# Side-chain swaps in a nanobody against a CheW domain protein

The site on this CheW domain protein from Eubacteriales poses a mixed chemical problem. Leucines and isoleucines lie among charged strand and loop residues, so a binder must cover nonpolar surface while accommodating polar groups that would otherwise face water.

Target: MSTNQVIVFELGDIRYCVDILKTQEIMRMVEVTPVNEENDKAKGIINLRNELIPIINTAHLLRLSEQAESNETRIIVVESNKKKVGLIVDRVLEVGTYTLEEMEEMKAVASADTSFIRGIIKKKEHLWLMLNLDQIA

Starting nanobody: EVQLVESGGGLVQPGGSLRLSCAASGGTSVLSAIGWFRQAPGKEREFVAAIVIVFGLTAYADSVKGRFTISADNSKNTAYLQMNSLKPEDTAVYYCAKTRRSDWRDWGQGTLVTVSS

Folding the sequences together gives this model.
Amino acid sequence: MSTNQVIVFELGDIRYCVDILKTQEIMRMVEVTPVNEENDKAKGIINLRNELIPIINTAHLLRLSEQAESNETRIIVVESNKKKVGLIVDRVLEVGTYTLEEMEEMKAVASADTSFIRGIIKKKEHLWLMLNLDQIA
Amino acid sequence: EVQLVESGGGLVQPGGSLRLSCAASGGTSVLSAIGWFRQAPGKEREFVAAIVIVFGLTAYADSVKGRFTISADNSKNTAYLQMNSLKPEDTAVYYCAKTRRSDWRDWGQGTLVTVSS
Repeated sequence: MSTNQVIVFELGDIRYCVDILKTQEIMRMVEVTPVNEENDKAKGIINLRNELIPIINTAHLLRLSEQAESNETRIIVVESNKKKVGLIVDRVLEVGTYTLEEMEEMKAVASADTSFIRGIIKKKEHLWLMLNLDQIA
Repeated sequence: EVQLVESGGGLVQPGGSLRLSCAASGGTSVLSAIGWFRQAPGKEREFVAAIVIVFGLTAYADSVKGRFTISADNSKNTAYLQMNSLKPEDTAVYYCAKTRRSDWRDWGQGTLVTVSS
């Protein structure tokens, strides 16, 4: 049973989304401990309720220009394949819904940075790029 | 502030082709999307196609898939809409738009495309 619900967020001038069922929580920025010998793209880790969670600089991962941290900056904690990561995003916009007719999945996402994009949701007034959490987590 | 100017509209017979251009000027450096919309008389404006520049990803309305192709030339700050196999139902004023702060905020004034025998 699919909910077709997503958390819609912003990186720069583009809207992205992640499956709400894979979202654990949305939190404000916290101090991140810089440590990562195994993941060049992680900013560091946080301790969340006795669990160490890698924090990903999402714009950097997608090779986007990074925005300065602001009071709207959020961490979206997601879980995929039993792995939790925190995604830094510029701001969270809404909980959205979509239909399968609106969804266009990416078939040829083998190019380097597009492997993190699962597909495009074509809303009437917006495009939402759905992240491929299995490739990120 | 970005200014968008569409060109390439005109009268064409069914089955014909047109190429629309959307030239951007007024210089903000943004990673964004450029889209094409259209509005037929008596109808709401509808999405036609978009390109997400940084990823080279495209999306199309179902009614134009296979007939229209969006592209961009970033060195000229210009997006193009190649329209093939045109139908009378494609008659509309075509607008280009560019995202700013993740919304379609910058719009051109439109170019008229008429498909008529």

Numbering is sequential along each chain and follows no antibody scheme. Structures and binding outcomes alike are computed, not measured. Each variant is made from, and compared with, the working design, the best nanobody so far.

## 1. Ser32Trp/Val54Ile/Leu57Phe/Ser102Tyr

In short, Ser32Trp/Val54Ile/Leu57Phe/Ser102Tyr is predicted to bind far worse. In CDR3, the original Ser102 hydrogen-bonds to target Glu10, Asp13 and Arg15. Tyrosine may crowd this network, but the variant cannot be placed reliably, and no single swap can be blamed.

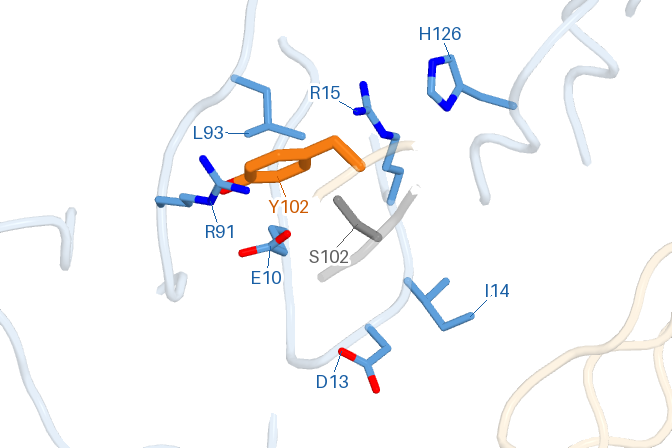
Ser102Tyr overlaid on the earlier pose, with the old side chain gray, the new one orange and target residues, including Glu10, Asp13 and Arg15, blue. Each close-up shows one of several predicted models, with close polar atoms joined by dashes; some don't hold up in repeat predictions, and the text doesn't count them.

## 2. Ser102Asn

The Ser102Asn variant shows greatly reduced predicted binding. No dependable complex emerges. Asparagine can also hydrogen-bond, which suggests that serine's size and geometry matter beside target Glu10.

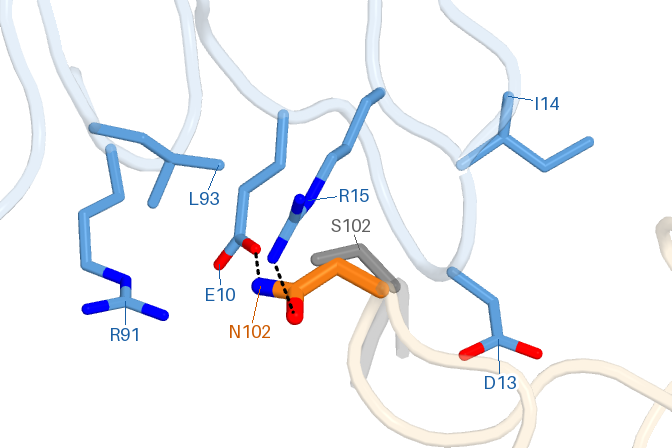
Ser102Asn with target Glu10, Asp13 and Arg15.

## 3. Ser32Thr

Following Ser32Thr, the modelled complex is about equally stable. Both CDR1 residues only graze target Asp13 and Ile14, so the extra methyl group apparently adds little. Serine stays.

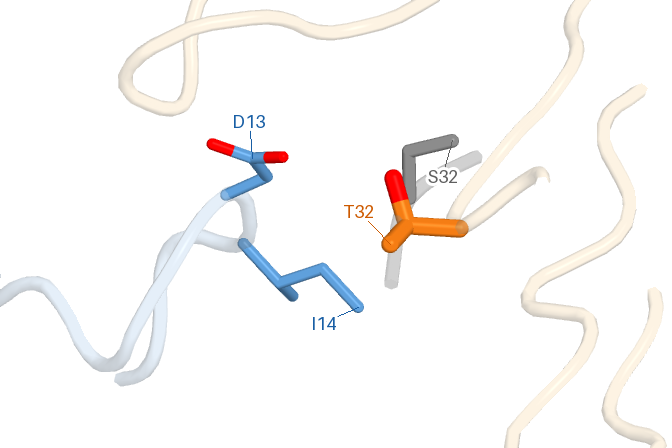
Ser32Thr beside target Asp13 and Ile14.

## 4. Leu57Met

With Leu57Met, predicted binding persists essentially unchanged. In CDR2, leucine rests against target Met106 and Ile117. Flexible methionine also reaches target Ile120 and Leu129, without evident benefit, and is not adopted.

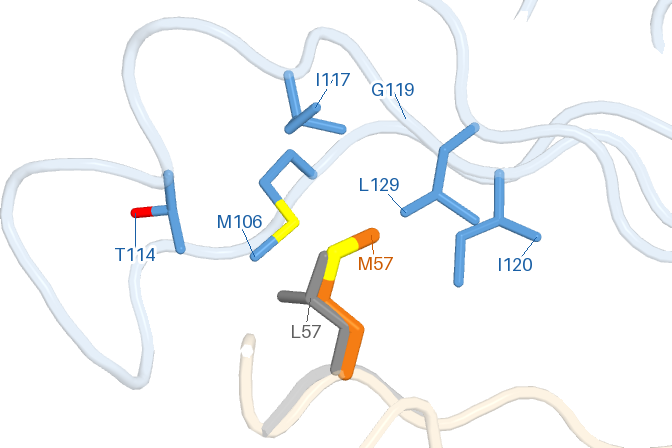
Leu57Met among target Met106, Ile117, Ile120 and Leu129.

## 5. Ser32Arg/Leu57Phe/Thr99Asp/Arg100Leu

The expected consequence of Ser32Arg/Leu57Phe/Thr99Asp/Arg100Leu is greatly weakened binding. Binder Thr99 originally hydrogen-bonds to the backbone of target Asp13, which an incoming aspartate could repel. With several swaps and no trustworthy structure, this remains conjecture.

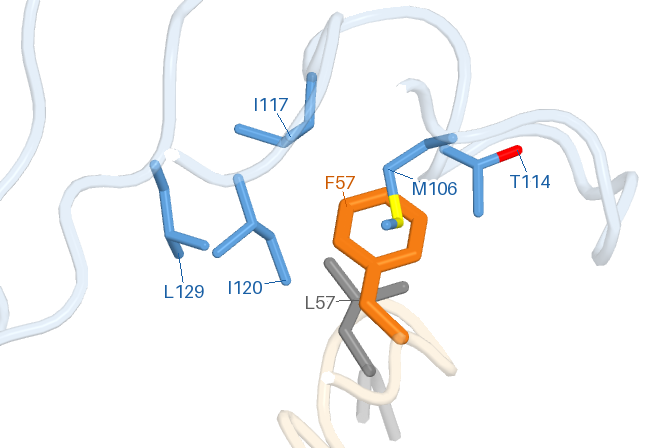
Leu57Phe with target Met106, Ile117 and Ile120.

## 6. Ser102Leu

For Ser102Leu, the predicted outcome is a large loss of affinity. The binding geometry is uncertain, but leucine adds bulk and removes the hydroxyl that bonds to target Glu10, and either could be costly.

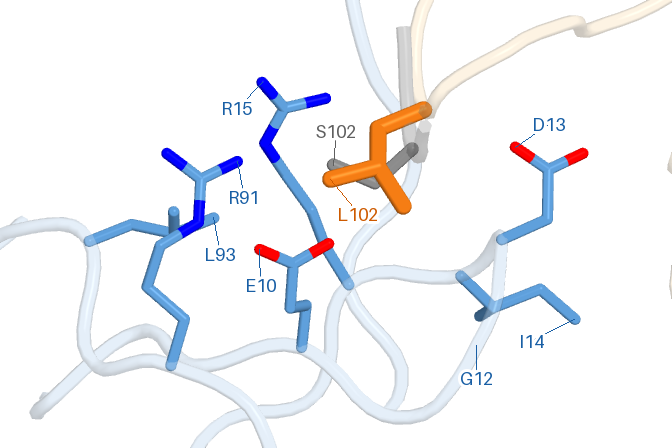
Ser102Leu with target Glu10, Ile14 and Arg15.

## 7. Phe55Asp/Leu57Arg/Ala59Ser/Ser102Asn

Phe55Asp/Leu57Arg/Ala59Ser/Ser102Asn is expected to bind far worse. No reliable placement is found. Charges replace binder Phe55 and Leu57, which cover nonpolar target residues such as Leu62 and Ile117, although Ser102Asn alone could account for the decline.

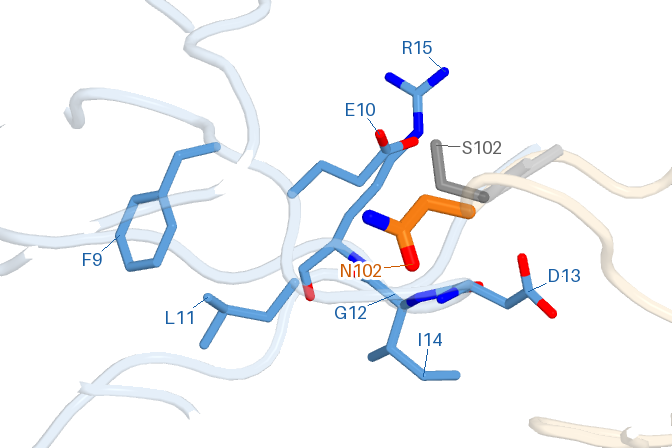
Ser102Asn overlaid on the earlier pose, near target Glu10, Asp13 and Arg15.

## 8. Ala33Gly/Thr99Val/Ser102Gly/Asp103Pro

The Ala33Gly/Thr99Val/Ser102Gly/Asp103Pro variant shows sharply reduced computed binding. It removes the CDR3 side chains that bond to target Glu10, Asp13, Arg15 and His126, and glycine and proline may reshape the loop. The model is too uncertain to distinguish these effects.

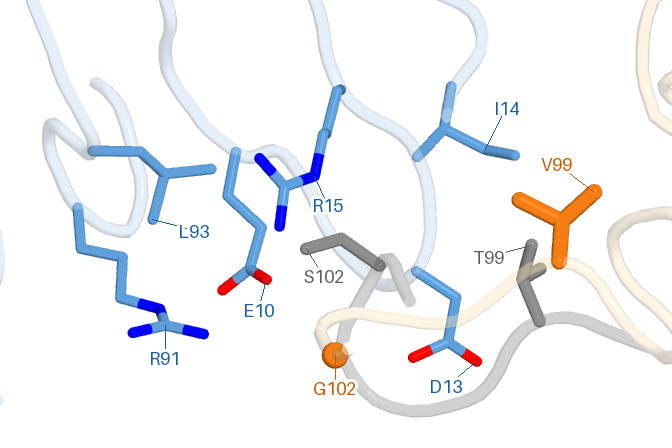
Ser102Gly and Thr99Val overlaid on the earlier pose, near target Glu10, Asp13 and Arg15.

## 9. Phe55His

Following Phe55His, the complex is predicted to be far more stable, and this becomes the working design. In CDR2, phenylalanine lies against target Tyr16, Leu62, Leu64 and Leu129. Histidine keeps the Tyr16 and Leu129 contacts and adds a hydrogen bond to Tyr16, suggesting that a compact polar ring suits this spot. Binder Arg101 also gains salt bridges to target Glu10 and Glu72, which may contribute.

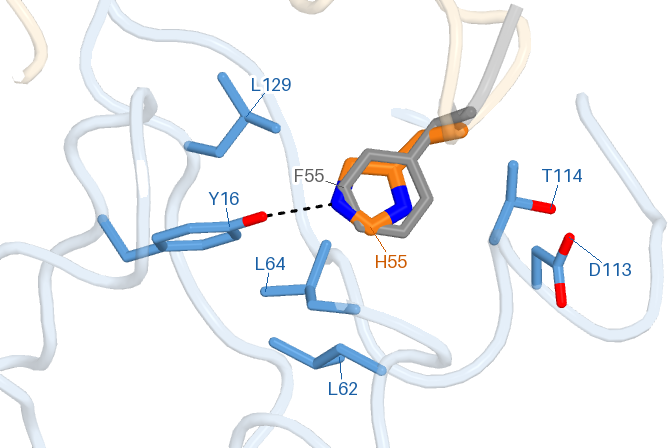
Phe55His among target Tyr16, Leu62, Leu64 and Leu129.

## 10. Leu57Phe/Arg100Leu/Arg101Lys/Asp103Tyr

With Leu57Phe/Arg100Leu/Arg101Lys/Asp103Tyr, predicted binding deteriorates markedly. Binder Lys101 lacks arginine's bridges to target Glu10 and Glu72, while binder Tyr103 trades a salt bridge with target Arg15 for a hydrogen bond and packing. Binder Trp104 also loses its bond to target Glu125. The swaps' separate effects are unresolved.

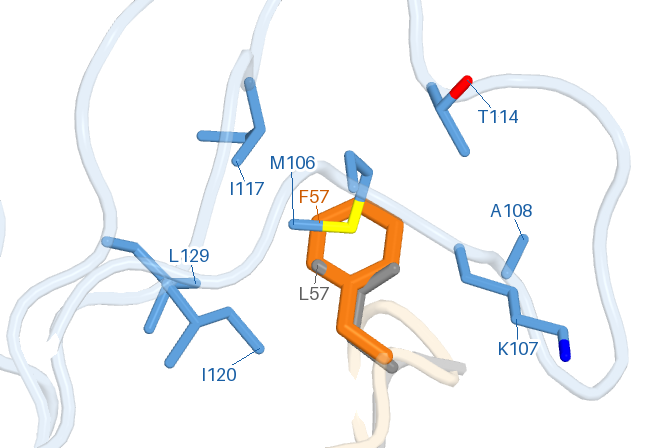
Leu57Phe near target Met106, Ile117 and Ile120.

## 11. Ser102Leu

The computed consequence of Ser102Leu, now alongside binder His55, is again greatly weakened binding. Leucine still touches target Glu10, Asp13, Ile14 and Arg15 but loses serine's hydrogen bond to Glu10. Framework salt bridges to target Lys122 and Glu104 also disappear. Packing seems a poor substitute for the small hydroxyl.

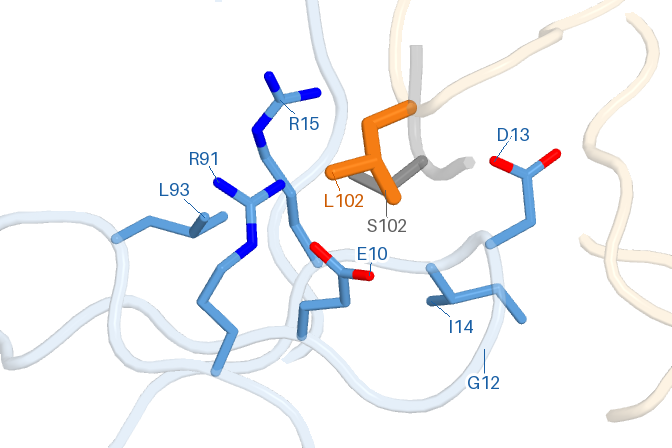
Ser102Leu beside target Glu10, Asp13, Ile14 and Arg15.

## 12. Trp104Lys

For Trp104Lys, the prediction is a large loss of affinity. The CDR3 tryptophan hydrogen-bonds to the backbone of target Glu125, whereas lysine finds no lasting partner despite its complementary charge. Binder Arg101 also loses its links to target Glu10 and Asp13. An aromatic ring may help seat the loop.

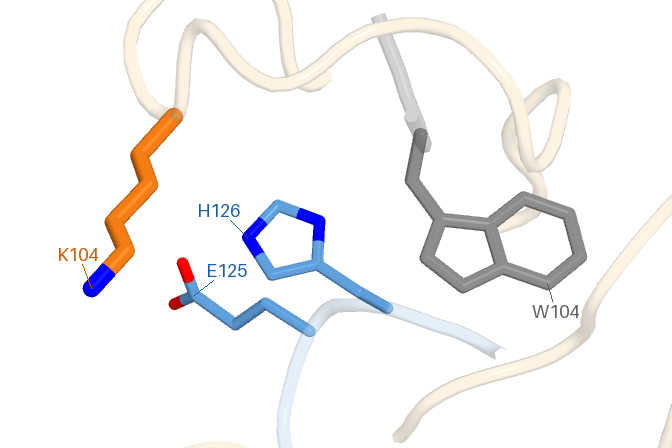
Trp104Lys near target Glu125 and His126, with the old binder overlaid on the new pose.

## 13. Asp103Arg

Asp103Arg is predicted to bind better and is carried forward. Aspartate forms a salt bridge with target Arg15 and a hydrogen bond with His126. Arginine instead leans on His126 and brings like charge near Arg15, so local contacts do not explain the gain. Elsewhere, binder Tyr60 and Thr99 gain hydrogen bonds to target Glu104 and Asp13, respectively, while other salt bridges are lost.

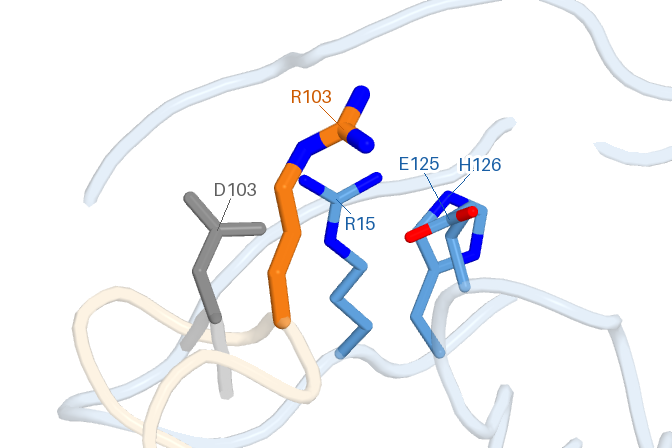
Asp103Arg with target Arg15, Glu125 and His126.

## 14. Val30Thr

The Val30Thr variant shows essentially unchanged predicted binding. Neither CDR1 residue engages the target consistently. Binder Glu44 regains a salt bridge to target Lys124 without clear benefit, and valine stays.

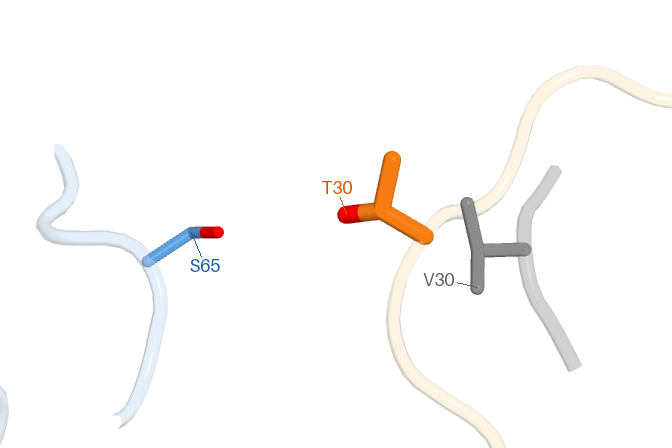
Val30Thr with target Ser65.

## 15. Ser32Thr/Val54Arg/His55Tyr/Trp104Phe

Following Ser32Thr/Val54Arg/His55Tyr/Trp104Phe, the modelled complex is far less stable. Binder Arg54 largely gives up valine's nonpolar contact with target Leu64, and binder positions 32 and 99 lose hydrogen bonds to target Asp13. Binder Tyr55 and Phe104 retain the bonds to target Tyr16 and Glu125, respectively. Charge beside Leu64 is a plausible cause, but is not tested alone.

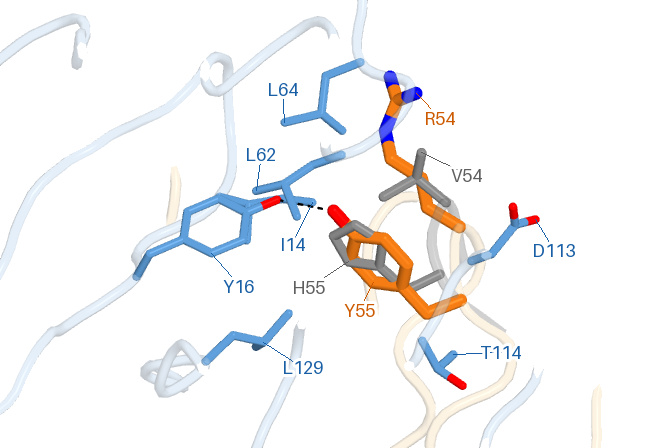
His55Tyr and Val54Arg near target Tyr16, Leu64 and Leu129.

## 16. Leu31Phe/Ser32Ile/Ala33Ile/Trp104Phe

With Leu31Phe/Ser32Ile/Ala33Ile/Trp104Phe, predicted binding improves, and all four swaps are kept. In CDR1, Ile32 exchanges a hydrogen bond to target Asp13 for packing that extends to Ile14. Binder Ile33 newly reaches target Leu127, while binder Phe31 makes no persistent contact. Binder Phe104 preserves the backbone bond to target Glu125. Added nonpolar coverage may explain the gain, which belongs to the set as a whole.

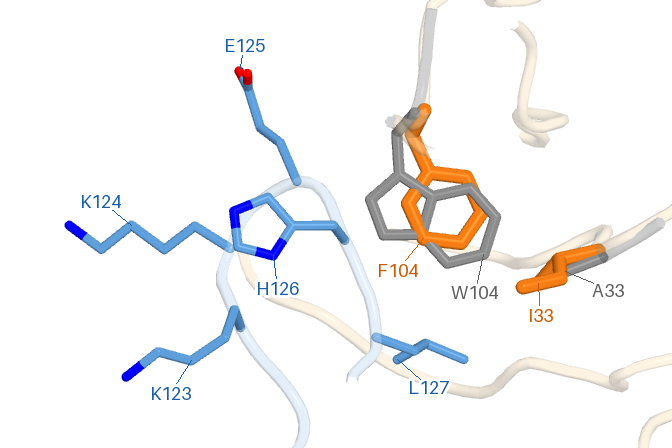
Trp104Phe and Ala33Ile with target Glu125, His126 and Leu127.

## Resulting design and site preferences

The best design overall carries Leu31Phe/Ser32Ile/Ala33Ile/Phe55His/Asp103Arg/Trp104Phe. It is predicted to bind far better than the start, with a confidently modelled interface.

Sequence: EVQLVESGGGLVQPGGSLRLSCAASGGTSVFIIIGWFRQAPGKEREFVAAIVIVHGLTAYADSVKGRFTISADNSKNTAYLQMNSLKPEDTAVYYCAKTRRSRFRDWGQGTLVTVSS

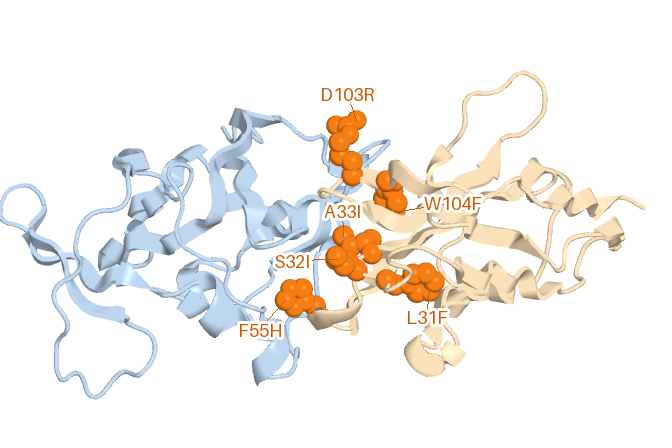
The whole final complex, with the target pale blue, the binder pale orange and side chains that differ from the start as orange spheres.

The predictions favor nonpolar side chains over the target's hydrophobic surface. Binder Ile33 and Phe47 cover target Leu127, Val52 meets target Leu129, Val54 meets target Leu64, and leucine or methionine at binder position 57 covers target Met106 and Ile117. Framework Glu44, Arg45 and Lys65 add salt bridges to target Lys124, Glu125 and Glu104, respectively.

At the polar contacts, they favor binder His55 against target Tyr16 and the small hydroxyl of binder Ser102 against target Glu10. Arginine is preferred to aspartate at binder position 103, where it pairs with target Glu125 in the final model, and position 104 appears to suit an aromatic ring.

The clearest swaps to avoid are larger residues at binder position 102 and lysine at 104. Charges at binder positions 54, 55 and 57, and phenylalanine at 57, also look unfavorable, although that evidence comes only from combined swaps.